Researcher: What surface does this minibinder cover on its target, the ribosomal subunit interface protein from Sutterellaceae?

The target sequence is: MTAQIVFHGINRSAAVEAAVNEKLEGLAKFDNQIGPCKVTVTQEGHQTMGPFTIRVDLVASGRNLIVTRTNQDVMAALTESFDTIRRSVVEEADKRRQH

The 90-residue starting binder is: NDFFDPNKTPEQRLELFRELVSRLRRIIREDGGISNEKLQEEALEFSEKKGQSWIFNFIIIQSPGEDMTAEEGLAFLDSVEEELKKVLFQ

Modelled complex:
Amino acid sequence: MTAQIVFHGINRSAAVEAAVNEKLEGLAKFDNQIGPCKVTVTQEGHQTMGPFTIRVDLVASGRNLIVTRTNQDVMAALTESFDTIRRSVVEEADKRRQH
Amino acid sequence: NDFFDPNKTPEQRLELFRELVSRLRRIIREDGGISNEKLQEEALEFSEKKGQSWIFNFIIIQSPGEDMTAEEGLAFLDSVEEELKKVLFQ
Repeated sequence: MTAQIVFHGINRSAAVEAAVNEKLEGLAKFDNQIGPCKVTVTQEGHQTMGPFTIRVDLVASGRNLIVTRTNQDVMAALTESFDTIRRSVVEEADKRRQH
Repeated sequence: NDFFDPNKTPEQRLELFRELVSRLRRIIREDGGISNEKLQEEALEFSEKKGQSWIFNFIIIQSPGEDMTAEEGLAFLDSVEEELKKVLFQ
């Protein structure tokens, strides 16, 4: 499975795309109903530096999860965003098992 | 400013960046160009090895997001190095 990835304020980055898809693949072990994923990478800076904002829109087990994180390091923002998504995926999976 | 490593001087930052540029120039000349994928792979690997994440981030902000011919790649590297000097020393 692969994410739809959109870049704003910077051009496409193959390294960021690969990292996004690696993170998305890592979610499958926590939820077997991972659906569409859209990741928006935005360069927020007015200059030739950061910050970068990562927005993740993920459908997991029929729910829309939306997480946004900003960091001067795009890879840190990506990691922070997907760590938050992972916690939400795990939390929702736990709730379903209790009912 | 949190973009750069606070433990490095502007001169040290430029010297580290020039190490990457030197490596990229060799690749471009040997291969007759550089793919977008190869450029970013090299920049990311170098940045991680040196513990200097700003190097990768600086490259991707200015990258055309496409493959470059040798002429385009060398001009890109010249342009990025000049931009870094402006940020560091002006």

Modeller: It covers a patch of mostly hydrophobic helix and strand residues, bordered by more polar loops. Every structure and outcome here is a prediction, with no measurement behind it.

Researcher: Suppose the first replacement in the binder is E37A. What happens to binding?

Modeller: Predicted binding stays put, so the starting design remains the current lead. E37, in helix 2, rests against target A14, while alanine only grazes it. That contact appears to contribute little.

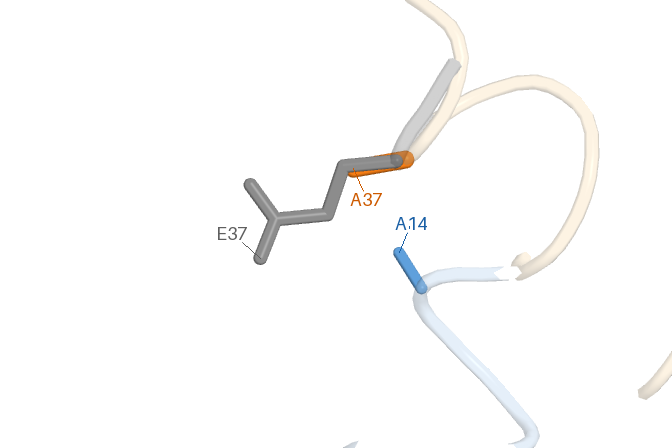
E37A beside target A14, with the old side chain in gray, the new one in orange and the target in blue. The close-ups each come from a single predicted structure, whose polar contacts are dashed; the description keeps to bonds found in a majority of the models.

Researcher: How is binding affected by E41N?

Modeller: Positively, in the prediction, and this variant becomes the current lead. The helix 2 glutamate has no lasting target contact, and asparagine merely brushes target A15. Removing a negative charge may help, but the contacts don't explain the gain.

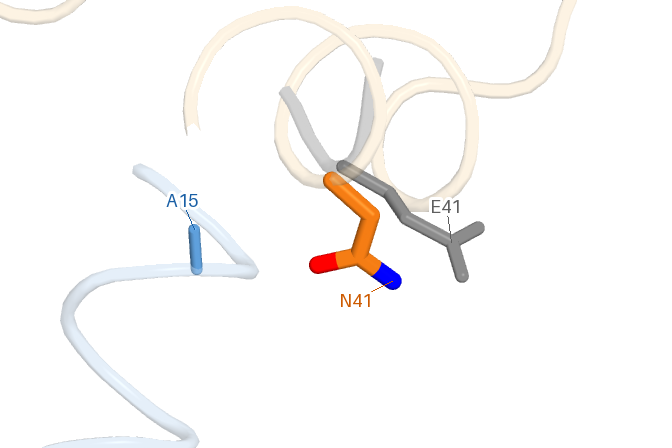
E41N shown with target A15.

Researcher: Is adding V87L predicted to improve on that lead?

Modeller: No, the two are roughly equal, so valine stays. From helix 4 it lies against target T48 and M49. Leucine, though larger, only skims them, which suggests a close fit there is dispensable.

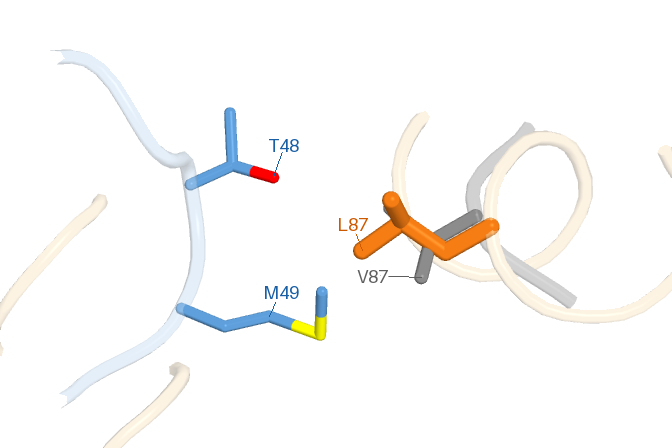
V87L near target T48 and M49.

Researcher: Would P64Q be worth keeping?

Modeller: Not especially; computed binding barely changes. The loop proline's backbone hydrogen bonds to target N11, whereas glutamine makes only faint contact. That bond alone doesn't seem decisive.

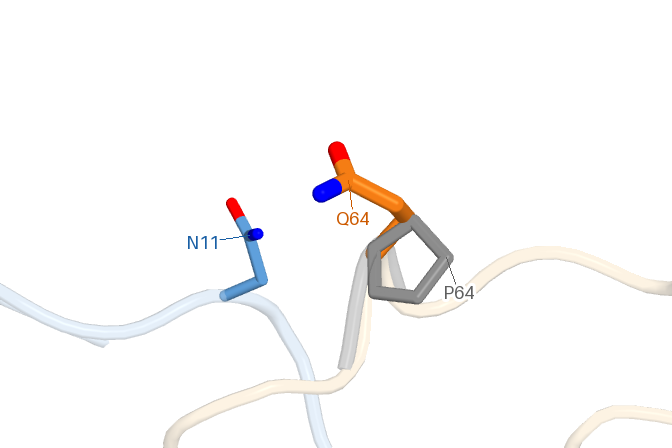
P64Q next to target N11.

Researcher: Does I61R make the binder stickier?

Modeller: No, it is modelled as about equally sticky and isn't kept. I61, in helix 3, nestles against target Q43, T48, M49 and F52. Arginine retains the Q43 and F52 packing, and hydrogen bonds to target Q72 and the backbones of T48, G50 and Q72.

Elsewhere, binder F3 gains contact with target Q72 and binder I60 with target I10. Binder E83 trades packing for a hydrogen bond at target T48, and binder F56 loses target V16. The gains and losses may cancel.

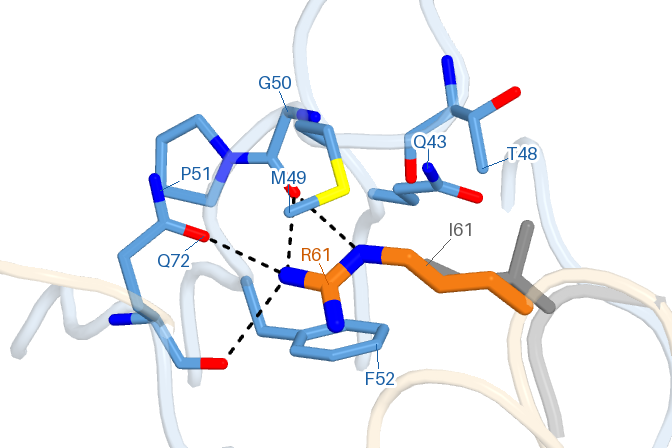
I61R among target Q43, T48, M49, G50, F52 and Q72.

Researcher: What happens if the next step introduces K38E?

Modeller: Predicted binding decreases, so lysine stays. Neither side chain at this helix 2 position holds a contact with the target. The charge reversal might act at a distance or on the binder's own helix, but the contacts give no answer.

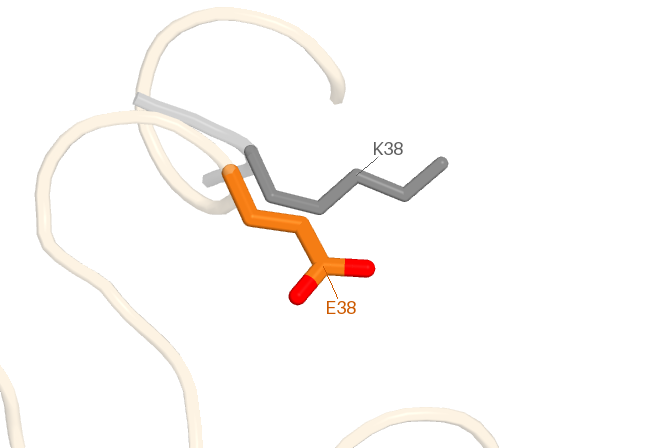
Close-up of K38E on the binder.

Researcher: How does F3N affect binding?

Modeller: It doesn't, really, by the prediction, and the current lead stands. In this loop, asparagine keeps phenylalanine's contact with target M49 and adds packing and a hydrogen bond with target Q72. Binder V87 loses its hold on M49, perhaps offsetting that.

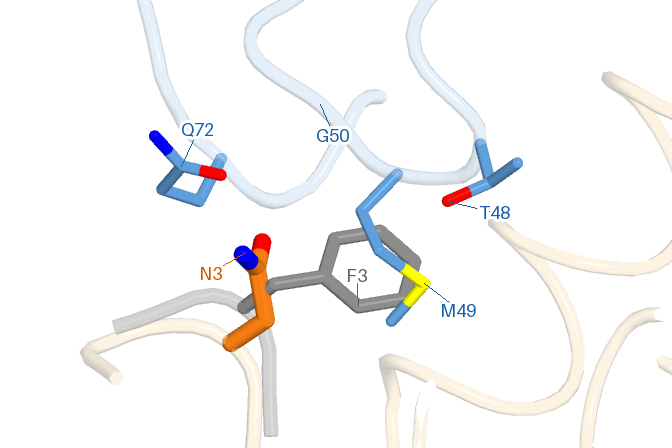
F3N with target T48, M49, G50 and Q72.

Researcher: Is N57F expected to be an improvement?

Modeller: No, a large step backward. N57, in helix 3, sits against target F52 and D73, hydrogen bonding to D73 and the backbone of target V74. With phenylalanine, no reliable bound arrangement emerges. The ring cannot make those bonds and may also be too bulky.

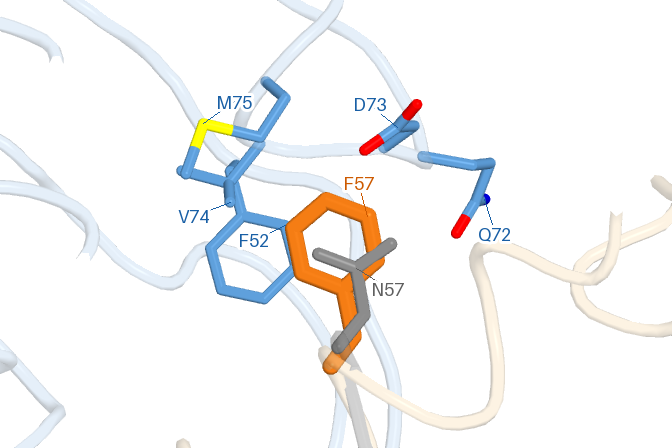
N57F laid onto the current lead's pose, with target F52, Q72, D73, V74 and M75.

Researcher: If N1L were adopted, would it earn its place?

Modeller: Not especially; predicted binding hardly moves, so it is left out. The binder's first residue hydrogen bonds to target Q72, and as leucine it still does, through its backbone. Binder F3 also picks up target G50. The side chain here seems to matter little.

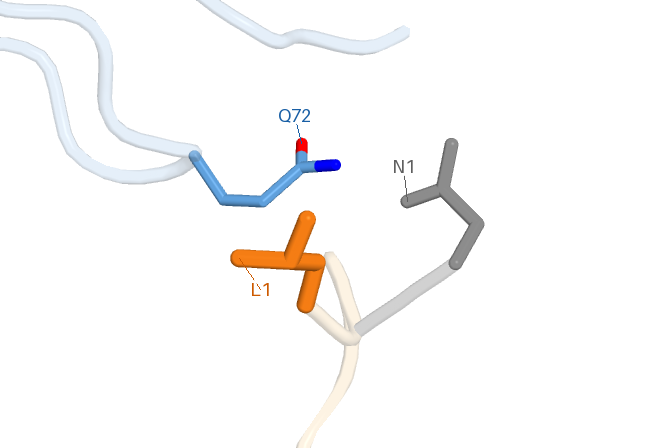
N1L near target Q72, with the old binder laid onto the new pose.

Researcher: Is the binder stickier with N36Y?

Modeller: No, it is predicted to be far less sticky. N36, in helix 2, only lightly touches target R12 and A14, yet the tyrosine variant has no convincing placement on the target. Crowding by the large ring is a plausible cause.

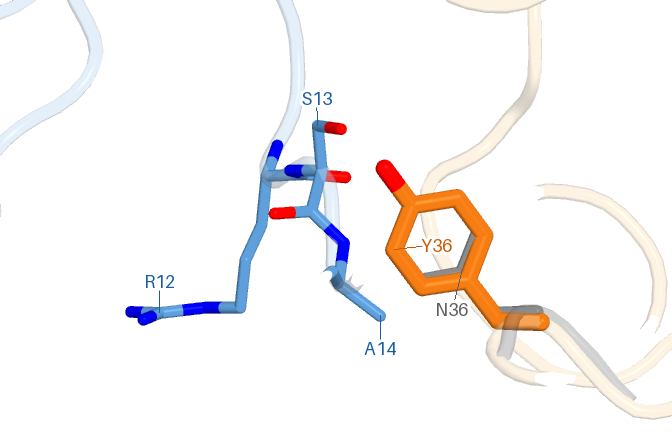
N36Y laid onto the current lead's pose, beside target R12, S13 and A14.

Researcher: Say N57S goes in. What happens to binding?

Modeller: Computed binding decreases sharply, and how the chains meet becomes uncertain. Serine is small and polar, so bulk cannot be the only issue at this position. It probably cannot reproduce the amide's hydrogen bonds to target D73 and the V74 backbone.

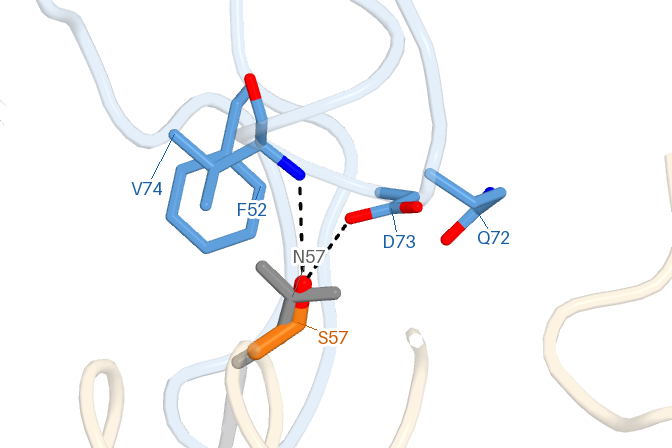
N57S with target F52, Q72, D73 and V74.

Researcher: How is binding affected by I60F?

Modeller: Positively, as modelled, so the current lead now carries both E41N and I60F. Isoleucine, in helix 3, touches target F52 and V74. Phenylalanine keeps those and also reaches target F7, I10, S13, V16 and V41. The ring appears to fill a largely hydrophobic hollow that isoleucine leaves partly empty.

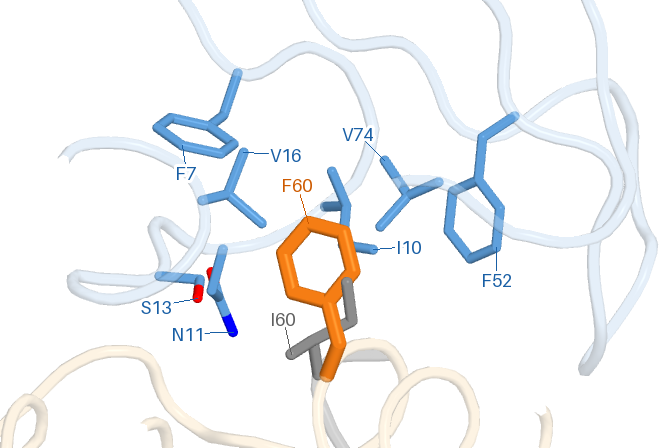
I60F among target F7, I10, S13, V16, F52 and V74.

Researcher: Is G65D predicted to improve on this lead?

Modeller: No, it is a big setback. Both residues just graze target N11 and R12 from a binder loop. However, binder F60 loses target V41, binder I61 loses target Q43, and binder P64 loses its backbone bond to N11, while binder Q62 gains target T48. Glycine may permit a loop shape that seats the neighbouring helix.

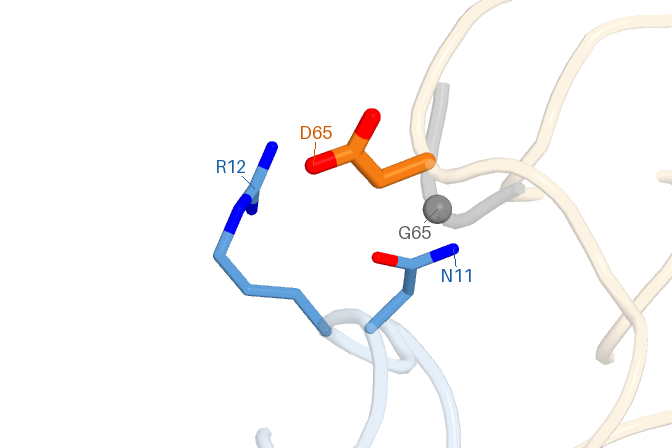
G65D beside target N11 and R12.

Researcher: Would N57I be worth adopting?

Modeller: No, expected binding declines steeply, with no trustworthy model of the complex. Isoleucine is close to asparagine in size, but its side chain cannot hydrogen bond to target D73 or V74. Hydrophobic contact seems to be no substitute.

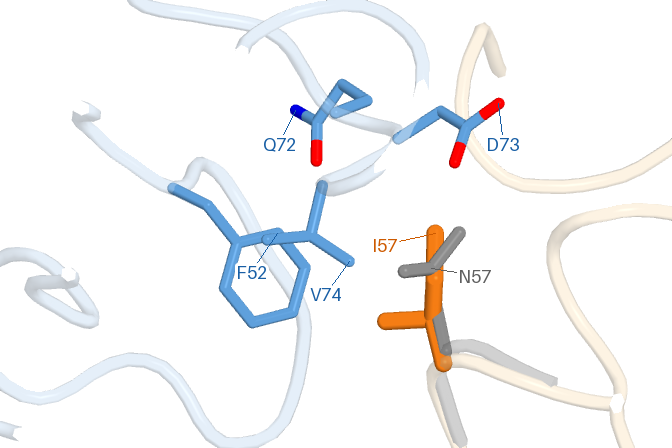
N57I laid onto the current lead's pose, with target F52, Q72, D73 and V74.

Researcher: Does F60E make the binder stickier?

Modeller: No, far less sticky in the prediction, and its position on the target is unresolved. Glutamate gives up the ring's broad packing and would put a charge among target F7, I10, V16 and V74, where shedding its water is probably costly.

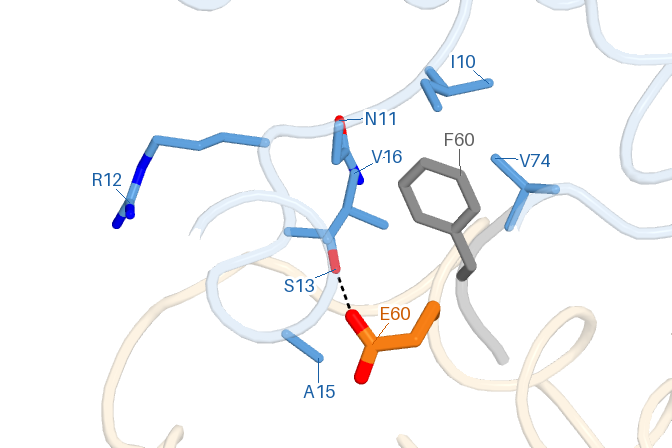
F60E with target I10, N11, R12, S13, A15, V16 and V74.

Researcher: What happens on introducing N57V?

Modeller: Predicted binding decreases greatly, and no dependable bound structure results. Valine's branched hydrocarbon cannot supply the hydrogen bonds to target D73 and V74. Loss of the amide is the likeliest explanation common to every replacement here.

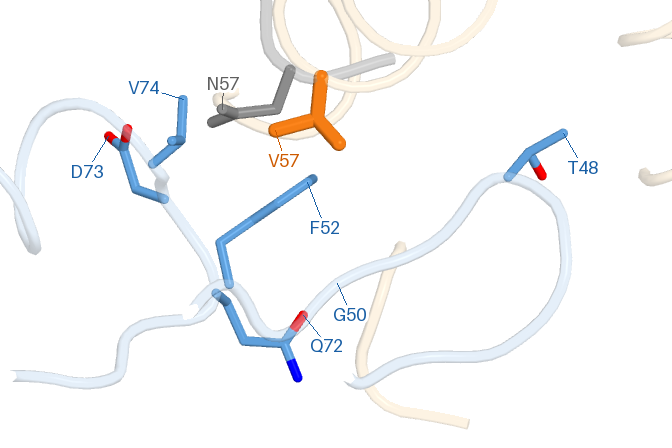
N57V with target T48, G50, F52, Q72, D73 and V74.

Researcher: Which design ranks best overall?

Modeller: The one carrying E41N and I60F. It is predicted to bind far better than the start, and its interface is modelled with confidence.

Its sequence is: NDFFDPNKTPEQRLELFRELVSRLRRIIREDGGISNEKLQNEALEFSEKKGQSWIFNFIFIQSPGEDMTAEEGLAFLDSVEEELKKVLFQ

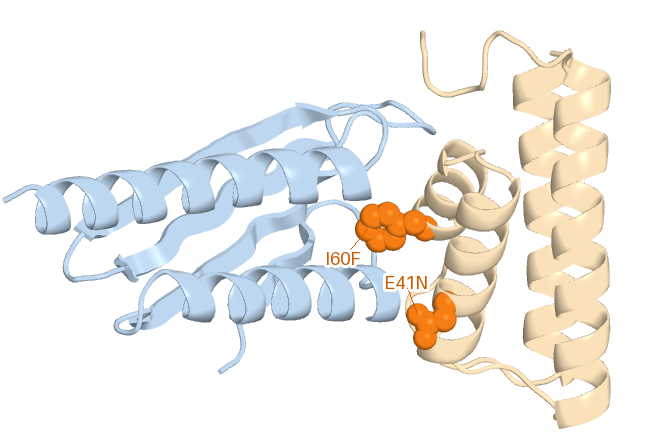
The whole final complex, with the target in pale blue, the binder in pale orange and the side chains changed by E41N and I60F as orange spheres.

Researcher: So what does this target want from a binder?

Modeller: The predictions favor an interface centred on binder helix 3: an aromatic ring at 60 for the hydrophobic hollow, and asparagine at 57 to hydrogen bond with target D73 and the V74 backbone. Binder F56 and I61 pack alongside, though 61 also accepts arginine. From helix 2, Q40 bonds to target S13 and L44 meets target M75, but these, like F56, are untested.

Around that core, the predictions prefer binder N41 and K38 over glutamate, for reasons the contacts leave open, and are indifferent to the replacements tried at 1, 3, 37, 64 and 87. They argue most strongly against tyrosine at 36, aspartate in place of G65, a negative charge at 60 and giving up the amide at 57.